The target is a DUF596 domain-containing protein from Burkholderiaceae.

Target sequence: MLSDYRYKFIVSYVDGMALDAVWLYIQDDAGDYFERKSLFLWVLRGLLDERVIVAGKHGRQFSEKVDEIANMFESAFPESESGLDDGIWFFSEACPAGIGWIGQDGNVYWT

Starting nanobody, numbered sequentially along the chain: QVQLVESGGGLVQPGGSLRLSCAASGFTFSSFIMTWVRQAPGKGPEWIATISRKGSTLYDDSTKGRFTISRDNAKNTLYLQMTSLKPEDTALYYCAKIRGLALRGFLRGIDYRGPGTQVTVSS

The predicted pose of the binder on its target:
């Protein structure tokens, strides 16, 4: 887990970006690949729980609960870091969802 | 010491084509993600395209279908083939050695970049 300060810093830093940015900016906050995967999922849950983002694919917003979305990611996440293909995996068909950021106007800005 | 030297820019008419090259030295080229970025006068840097170490590519929507990024690891060279050029493509184009793909809004993963090559699209 991140401190409250570190979490808020990361969220503000990646605001408007795709999930590969979340992965990139937590790399120094955990040790091995599996610890970094767990931290990524923890941040994803936080963003979804706080309604900062929504998940979806092909322009369709998911109605699944936060835990269900996180489980989709855990199941689909590559078995090794090379499988992330330097972050391109987050934009591939193998990734279960992309994200949209909820603006102050209530619109969703898909990444 | 790391060096990236871009070439292939110039003056071209709308609809024209250019091929940019980026010659790399001083590091193991094949071990890094490479990207093209452009910057027009008075504007911030704009991400164009990225190529992974495995050769997978990702493009900004405004240039997708018109621009092609490629790499030749044997020659330590990165390429950008540009077609159907428009006046809004006028910019300084430079290549960058990067850590990751968090590029679409903010170029915070750049380790090193070259000085760039000017592309001017004008009648």
């Amino acid at each position: 887990m991140l401190s409250d300060y570190r979490y808020k810093f990361i969220v503000s830093y990646v605001d408007g970006m795709a999930l590969d940015a979340v992965w990139l900016y937590i790399q120094d906050d955990a040790g091995d690949y599996f610890e970094r995967k767990s931290l990524f999922l923890w941040v994803l849950r936080g963003l979804l729980d706080e309604r900062v983002i929504v998940a979806g694919k092909h322009g369709r917003q998911f109605s699944e609960k936060v835990d269900e979305i996180a489980n989709m990611f855990e199941s689909a996440f590559p078995e090794s870091e090379s499988g992330l293909d330097d972050g391109i995996w987050f934009f591939s068909e193998a990734c279960p969802a992309g994200i949209g950021w909820i603006g102050q106007d209530g619109n969703v800005y898909w990444t | 010491q790391v060096q990236l030297v871009e070439s292939g820019g110039g003056l071209v008419q709308p609809g024209g084509s250019l091929r940019l090259s980026c010659a790399a030295s001083g590091f193991t080229f094949s071990s890094f993600i490479m990207t093209w970025v452009r910057q027009a006068p008075g504007k911030g840097p704009e991400w164009i395209a990225t190529i992974s170490r495995k050769g997978s590519t990702l493009y900004d929507d405004s240039t997708k279908g018109r621009f092609t990024i490629s790499r030749d690891n044997a020659k330590n060279t990165l390429y950008l083939q540009m077609t159907s050029l428009k006046p809004e493509d006028t910019a300084l184009y430079y290549c960058a050695k990067i850590r990751g793909l968090a590029l679409r809004g903010f170029l915070r993963g750049i380790d090193y970049r070259g000085p760039g090559t000017q592309v001017t699209v004008s009648s």

The structures and binding effects described here are computed predictions, not experimental measurements.

Round 1 changes the nanobody's glycine 100 to isoleucine in CDR3, where the glycine only grazes target Leu24. Computed binding stays about the same, and the starting sequence remains the working design. Ile100 reaches target Ala21, Leu24 and Tyr25, but other binder residues lose contacts, which may cancel the gain.

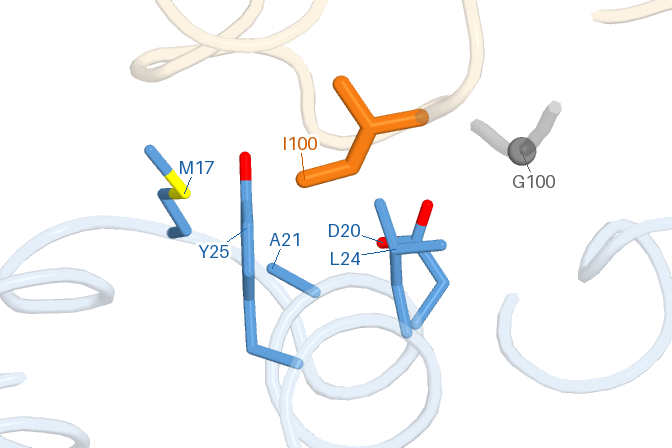
Glycine 100 to isoleucine near target Ala21, Leu24 and Tyr25, with the old side chain gray, the new one orange and target residues blue. Throughout, dashed lines are the polar contacts of just the one model drawn; the text goes by what most predictions agree on, which may be fewer bonds.

Round 2 pairs serine 52 to glycine with glycine 100 to asparagine. Ser52, in CDR2, hydrogen-bonds to target Asp85 and rests against Asp86, while Gly100 skims Leu24. The modelled interaction gets much weaker, so both edits are dropped. No reliable bound arrangement emerges. Losing the serine hydroxyl is a plausible cause, though the asparagine could contribute.

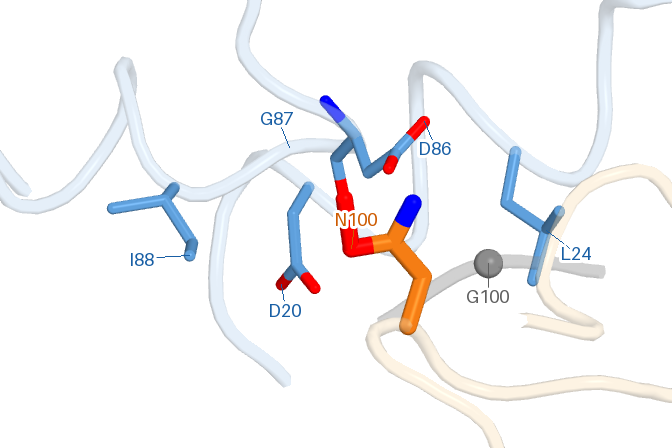
Glycine 100 to asparagine, with target Asp20, Leu24 and Asp86.

Round 3 makes a single edit, serine 52 to asparagine, at that contact with target Asp85 and Asp86. Computed binding goes down sharply, and Ser52 stays. The variant cannot be placed on the target with confidence. Asparagine can also donate hydrogen bonds, so the site probably depends on serine's particular size and geometry.

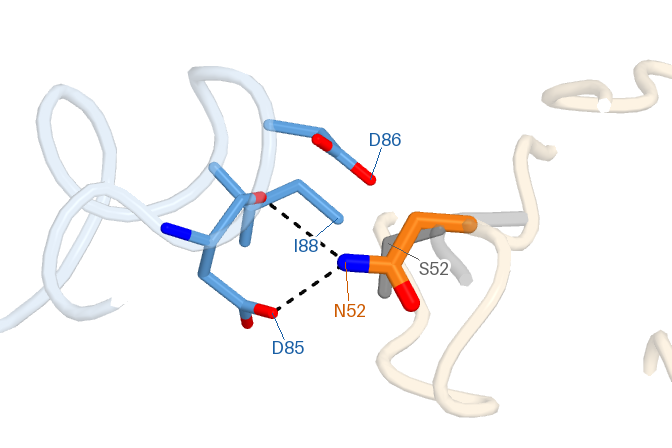
Serine 52 to asparagine beside target Asp85, Asp86 and Ile88.

Round 4 changes arginine 99 to lysine, at a CDR3 position with no consistent target contact. The edit is expected to make little difference and is set aside. Lysine keeps the positive charge and only brushes target Leu24, likely too lightly to matter.

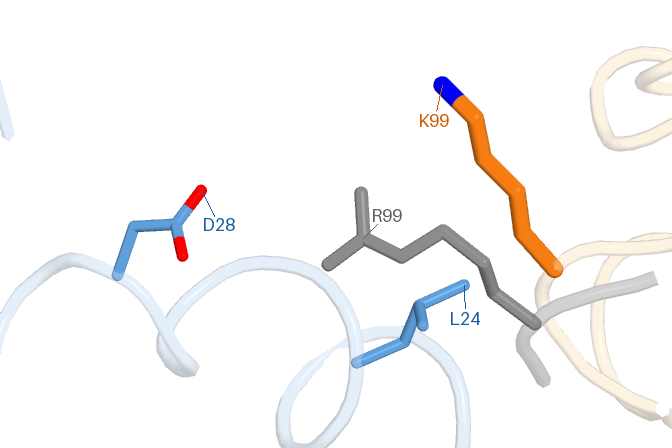
Arginine 99 to lysine, with target Leu24 and Asp28.

Round 5 combines leucine 58 to isoleucine with arginine 108 to tryptophan. Leu58, in CDR2, lies against target Phe91. Arg108, in CDR3, leans on target Tyr13 and hydrogen-bonds to its backbone. The pair is expected to hurt badly and is discarded. There is no trustworthy pose to inspect, but either altered branching or a rigid ring in place of arginine might spoil the fit.

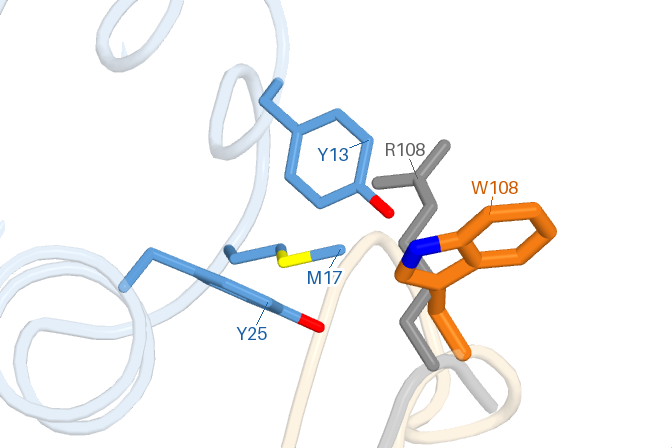
Arginine 108 to tryptophan, overlaid on the working design's pose near target Tyr13, Met17 and Tyr25.

Round 6 tries arginine 99 to methionine, removing the charge from a side chain with no steady target partner. The modelled interaction is essentially unchanged, and Arg99 remains. Methionine finds no partner either, which may explain the indifference, although binder Ala102 loses its backbone hydrogen bond to target Asp20.

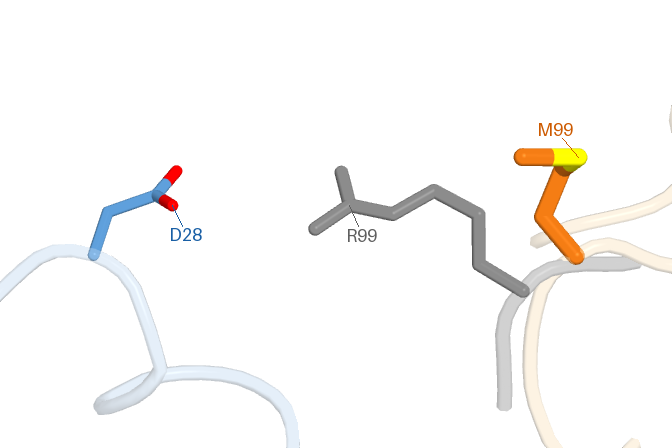
Arginine 99 to methionine, with target Asp28.

Round 7 brings isoleucine 33 to leucine and glycine 109 to phenylalanine. Ile33, in CDR1, touches target Asp86, while Gly109, in CDR3, makes no lasting contact. Computed binding holds about level, so neither edit is kept. Leu33 still meets Asp86, and Phe109 covers target Met17, Leu24 and Tyr25. However, binder Phe106 lets go of Met17, so the new ring may largely trade one contact for another.

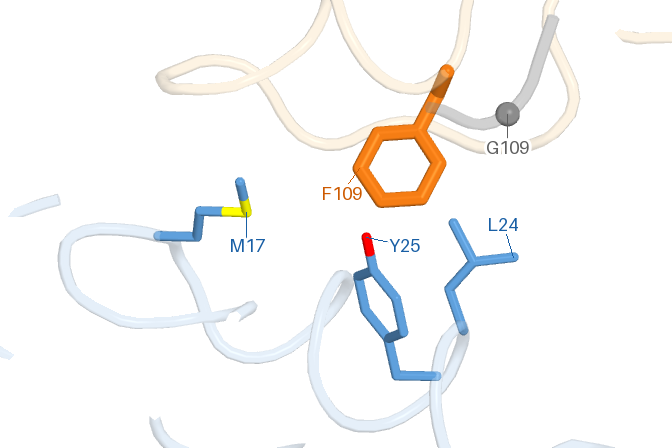
Glycine 109 to phenylalanine beside target Met17, Leu24 and Tyr25.

Round 8 edits CDR3 with isoleucine 98 to threonine and leucine 101 to isoleucine. Ile98 has no stable target contact, whereas Leu101 sits against target Asp86, Gly87 and Ile88. The modelled interaction gets stronger, and both edits enter the working design. Ile101 retains target Gly87 and Ile88 and adds Asp20 and Phe91, while Thr98 stays out of contact. Isoleucine's branching may suit this partly hydrophobic patch, but an indirect effect of the threonine cannot be excluded.

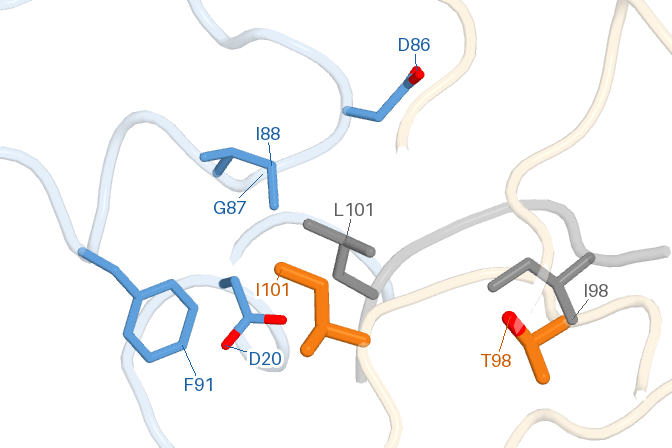
Leucine 101 to isoleucine and isoleucine 98 to threonine, with target Asp20, Ile88 and Phe91.

Round 9 takes isoleucine 33 to serine and isoleucine 101 to leucine. Ile33 contacts target Asp86, and Ile101 spans target Asp20, Gly87, Ile88 and Phe91. Computed binding goes down, and both isoleucines stay. Ser33 still touches Asp86, but Leu101 keeps only Asp20. Lost hydrophobic packing is a likely reason, though the smaller residue at 33 may share the blame.

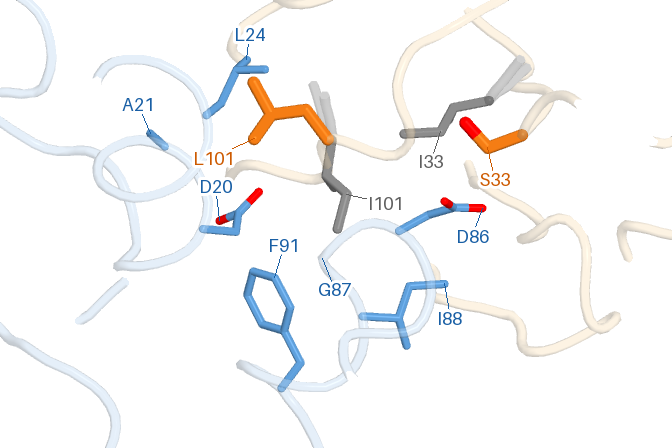
Isoleucine 101 to leucine and isoleucine 33 to serine, with target Asp20, Asp86, Ile88 and Phe91.

Round 10 applies serine 52 to asparagine to the updated working design, where the serine bonds to target Asp85 and nestles against it and Asp86. This is expected to hurt severely, and the edit is dropped. Again no dependable pose appears, suggesting that the CDR3 edits cannot make up for the serine.

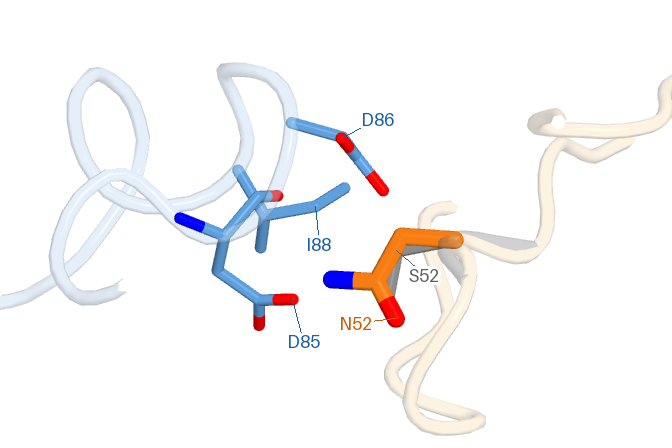
Serine 52 to asparagine, superimposed on the working design's pose by target Asp85 and Asp86.

Round 11 joins serine 52 to arginine with arginine 99 to leucine. Ser52 holds its hydrogen bond to target Asp85, and Arg99 now rests on target Leu24. Computed binding falls steeply, leaving the working design as it was. The variant's placement is too uncertain to read contacts from. Arginine's charge complements the target's aspartates, but its bulk may not fit where serine does. The leucine's share is unknown.

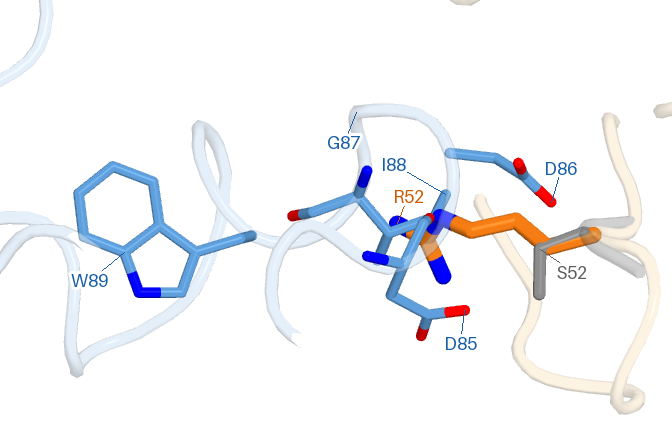
Serine 52 to arginine, laid over the working design's pose near target Asp85, Asp86 and Trp89.

Round 12 changes glycine 100 to leucine and arginine 108 to tyrosine. Gly100 hardly reaches target Leu24, while Arg108 bonds to the backbone of target Tyr13 and touches Tyr13 and Met17. Together the edits are expected to help, and both are carried forward. Leu100 settles against target Asp20, Ala21 and Leu24, and the backbone of binder Ile101 gains a hydrogen bond to Asp20. Tyr108 keeps only Met17, so the new packing on the target helix may outweigh that loss.

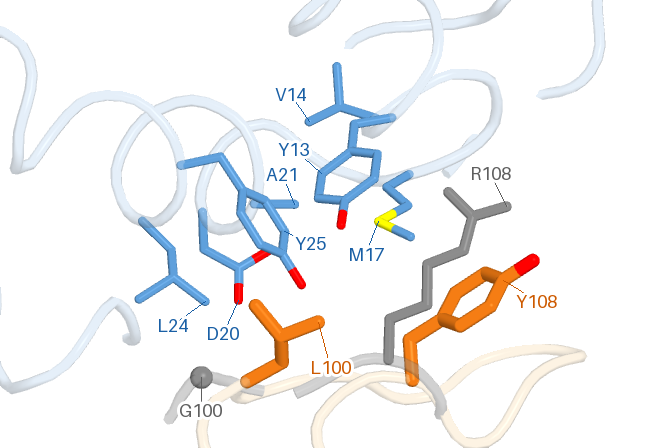
Arginine 108 to tyrosine and glycine 100 to leucine, with target Tyr13, Met17, Asp20 and Leu24.

Round 13 tests isoleucine 33 to methionine and serine 56 to threonine. Ile33 meets target Asp86, while Ser56, in CDR2, hydrogen-bonds to target Asp85 and touches Ile88. Computed binding barely moves, and neither edit is adopted. Both replacements preserve those contacts, probably because methionine is still nonpolar and threonine still has a hydroxyl. Binder Arg104 loses a hydrogen bond to the backbone of target Thr111 without evident net cost.

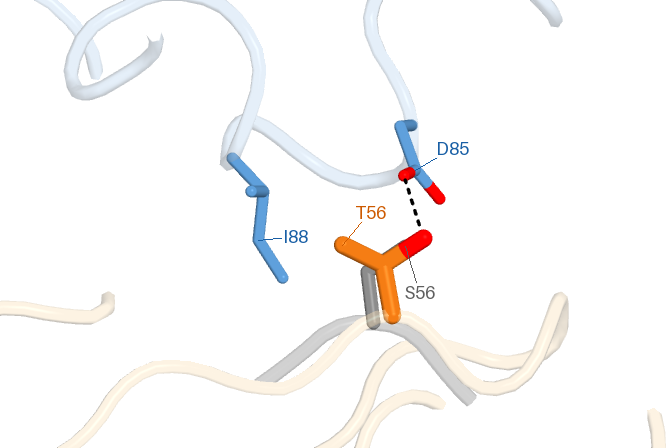
Serine 56 to threonine beside target Asp85 and Ile88.

Round 14 changes tyrosine 108 to arginine, replacing the ring that lies on target Met17. Computed binding goes up, and Arg108 rejoins the working design. It recovers the packing and backbone hydrogen bond with target Tyr13, which its long, hydrogen-donating side chain seems well suited to reach. The design now differs from that of round 8 only by Leu100, so the leucine also earns credit for a predicted gain.

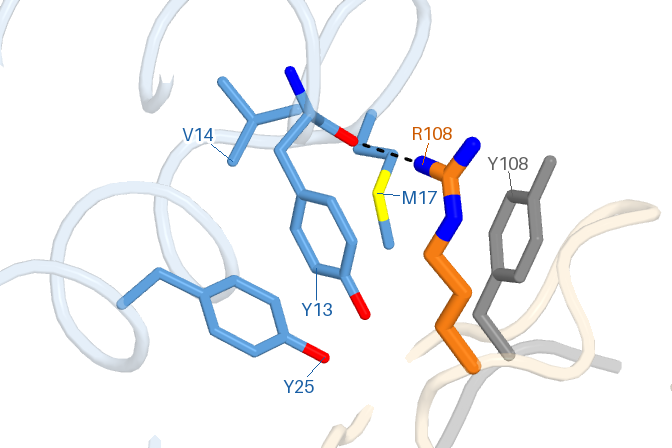
Tyrosine 108 to arginine, with target Tyr13, Val14 and Met17.

Round 15 turns lysine 54 to proline in CDR2. The lysine hydrogen-bonds to the backbone of target Ser82 and lies along Ser82 and Asp85. The modelled interaction gets far weaker, so Lys54 stays. Proline only skims target Asp85 and Asp86. It has no positive charge and cannot donate a hydrogen bond, both likely drawbacks beside this acidic loop.

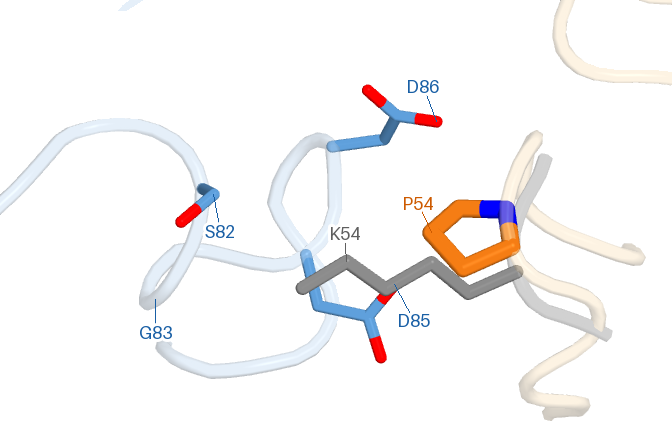
Lysine 54 to proline near target Ser82, Asp85 and Asp86.

Round 16 combines lysine 54 to tyrosine with arginine 99 to tyrosine. Lys54 engages target Ser82 and Asp85, and Arg99 contacts target Leu24. A large drop in computed binding rules out the pair. Tyr54 touches Asp85 but loses the Ser82 bond, and Tyr99 scarcely meets Leu24. This fits a need for lysine at 54, although both edits could contribute.

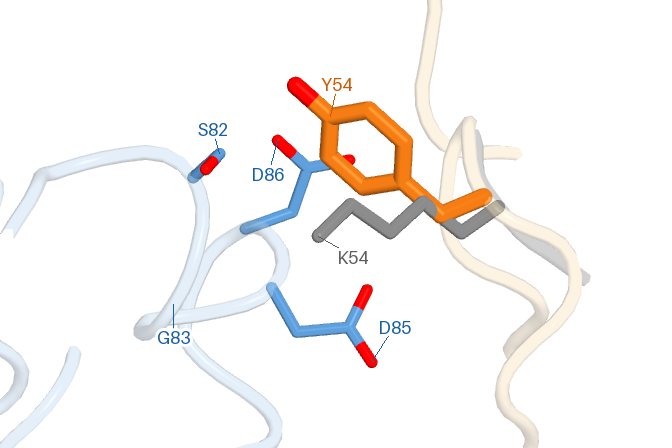
Lysine 54 to tyrosine near target Ser82, Gly83 and Asp85.

Round 17 changes isoleucine 101 to histidine. Ile101 fits against target Asp86, Gly87, Ile88 and Phe91, with its backbone bonded to Asp20. The edit is expected to hurt greatly and is not kept. Histidine preserves all these contacts and even adds a hydrogen bond to the Asp86 backbone, though binder Lys54 slips off target Asp85. The contacts do not explain so large a loss, but burying a polar ring beside hydrophobic residues may be costly.

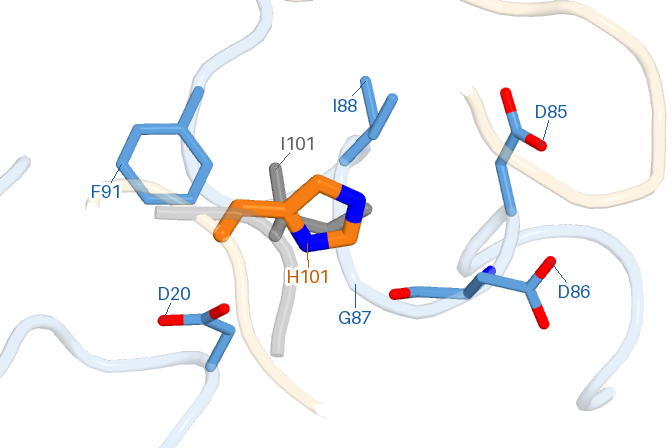
Isoleucine 101 to histidine among target Asp20, Asp86, Ile88 and Phe91.

Round 18 pairs arginine 99 to isoleucine with arginine 104 to leucine. Arg99 leans on target Leu24, and Arg104 hydrogen-bonds to the backbone of target Thr111. The modelled interaction gets much weaker, and both arginines remain. Ile99 only grazes Leu24 and Leu104 finds no steady partner, while binder Leu100 and Phe106 lose target Asp20 and Met17, respectively. Removing two positive charges near an acidic surface, or shifting CDR3, could be responsible.

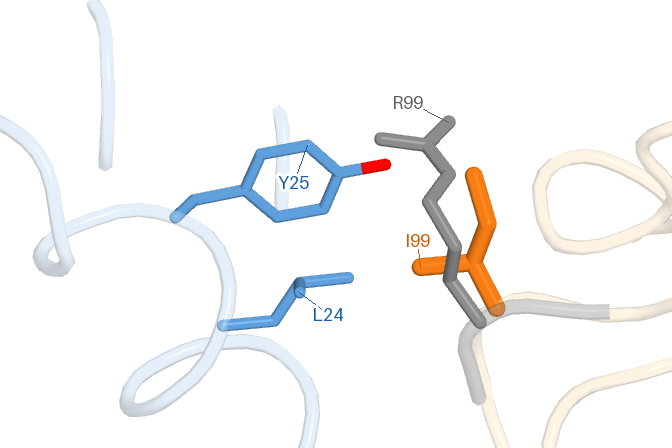
Arginine 99 to isoleucine, with target Leu24 and Tyr25.

The best design is the one from round 14, with far stronger predicted binding than the start. It carries isoleucine 98 to threonine, glycine 100 to leucine and leucine 101 to isoleucine.

Final sequence: QVQLVESGGGLVQPGGSLRLSCAASGFTFSSFIMTWVRQAPGKGPEWIATISRKGSTLYDDSTKGRFTISRDNAKNTLYLQMTSLKPEDTALYYCAKTRLIALRGFLRGIDYRGPGTQVTVSS

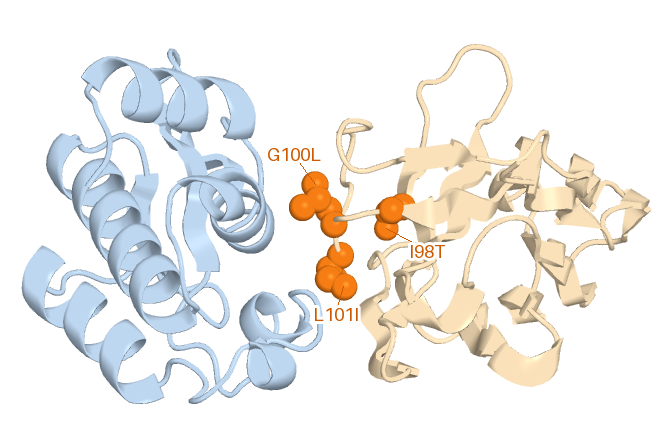
The whole final complex, with the target pale blue, the binder pale orange and side chains that differ from the start as orange spheres.

Against the target's acidic Asp85 and Asp86, the predictions favor a polar, positively charged CDR2. That means a small serine at 52, a hydroxyl at 56 and a lysine at 54 that reaches target Ser82. Binder Arg53, never edited, adds a salt bridge to target Asp86.

In CDR3, they favor aliphatic packing, with Leu100 on the target helix around Ala21 and Leu24, and Ile101, which arrived together with Thr98, against target Ile88 and Phe91. They also prefer arginine at 108, bonded to the backbone of target Tyr13.

The edits to avoid on the binder are replacing Ser52 or Lys54, putting histidine at 101, and making both Arg99 and Arg104 hydrophobic. Extra contacts alone do not ensure better computed binding, especially when they displace existing ones.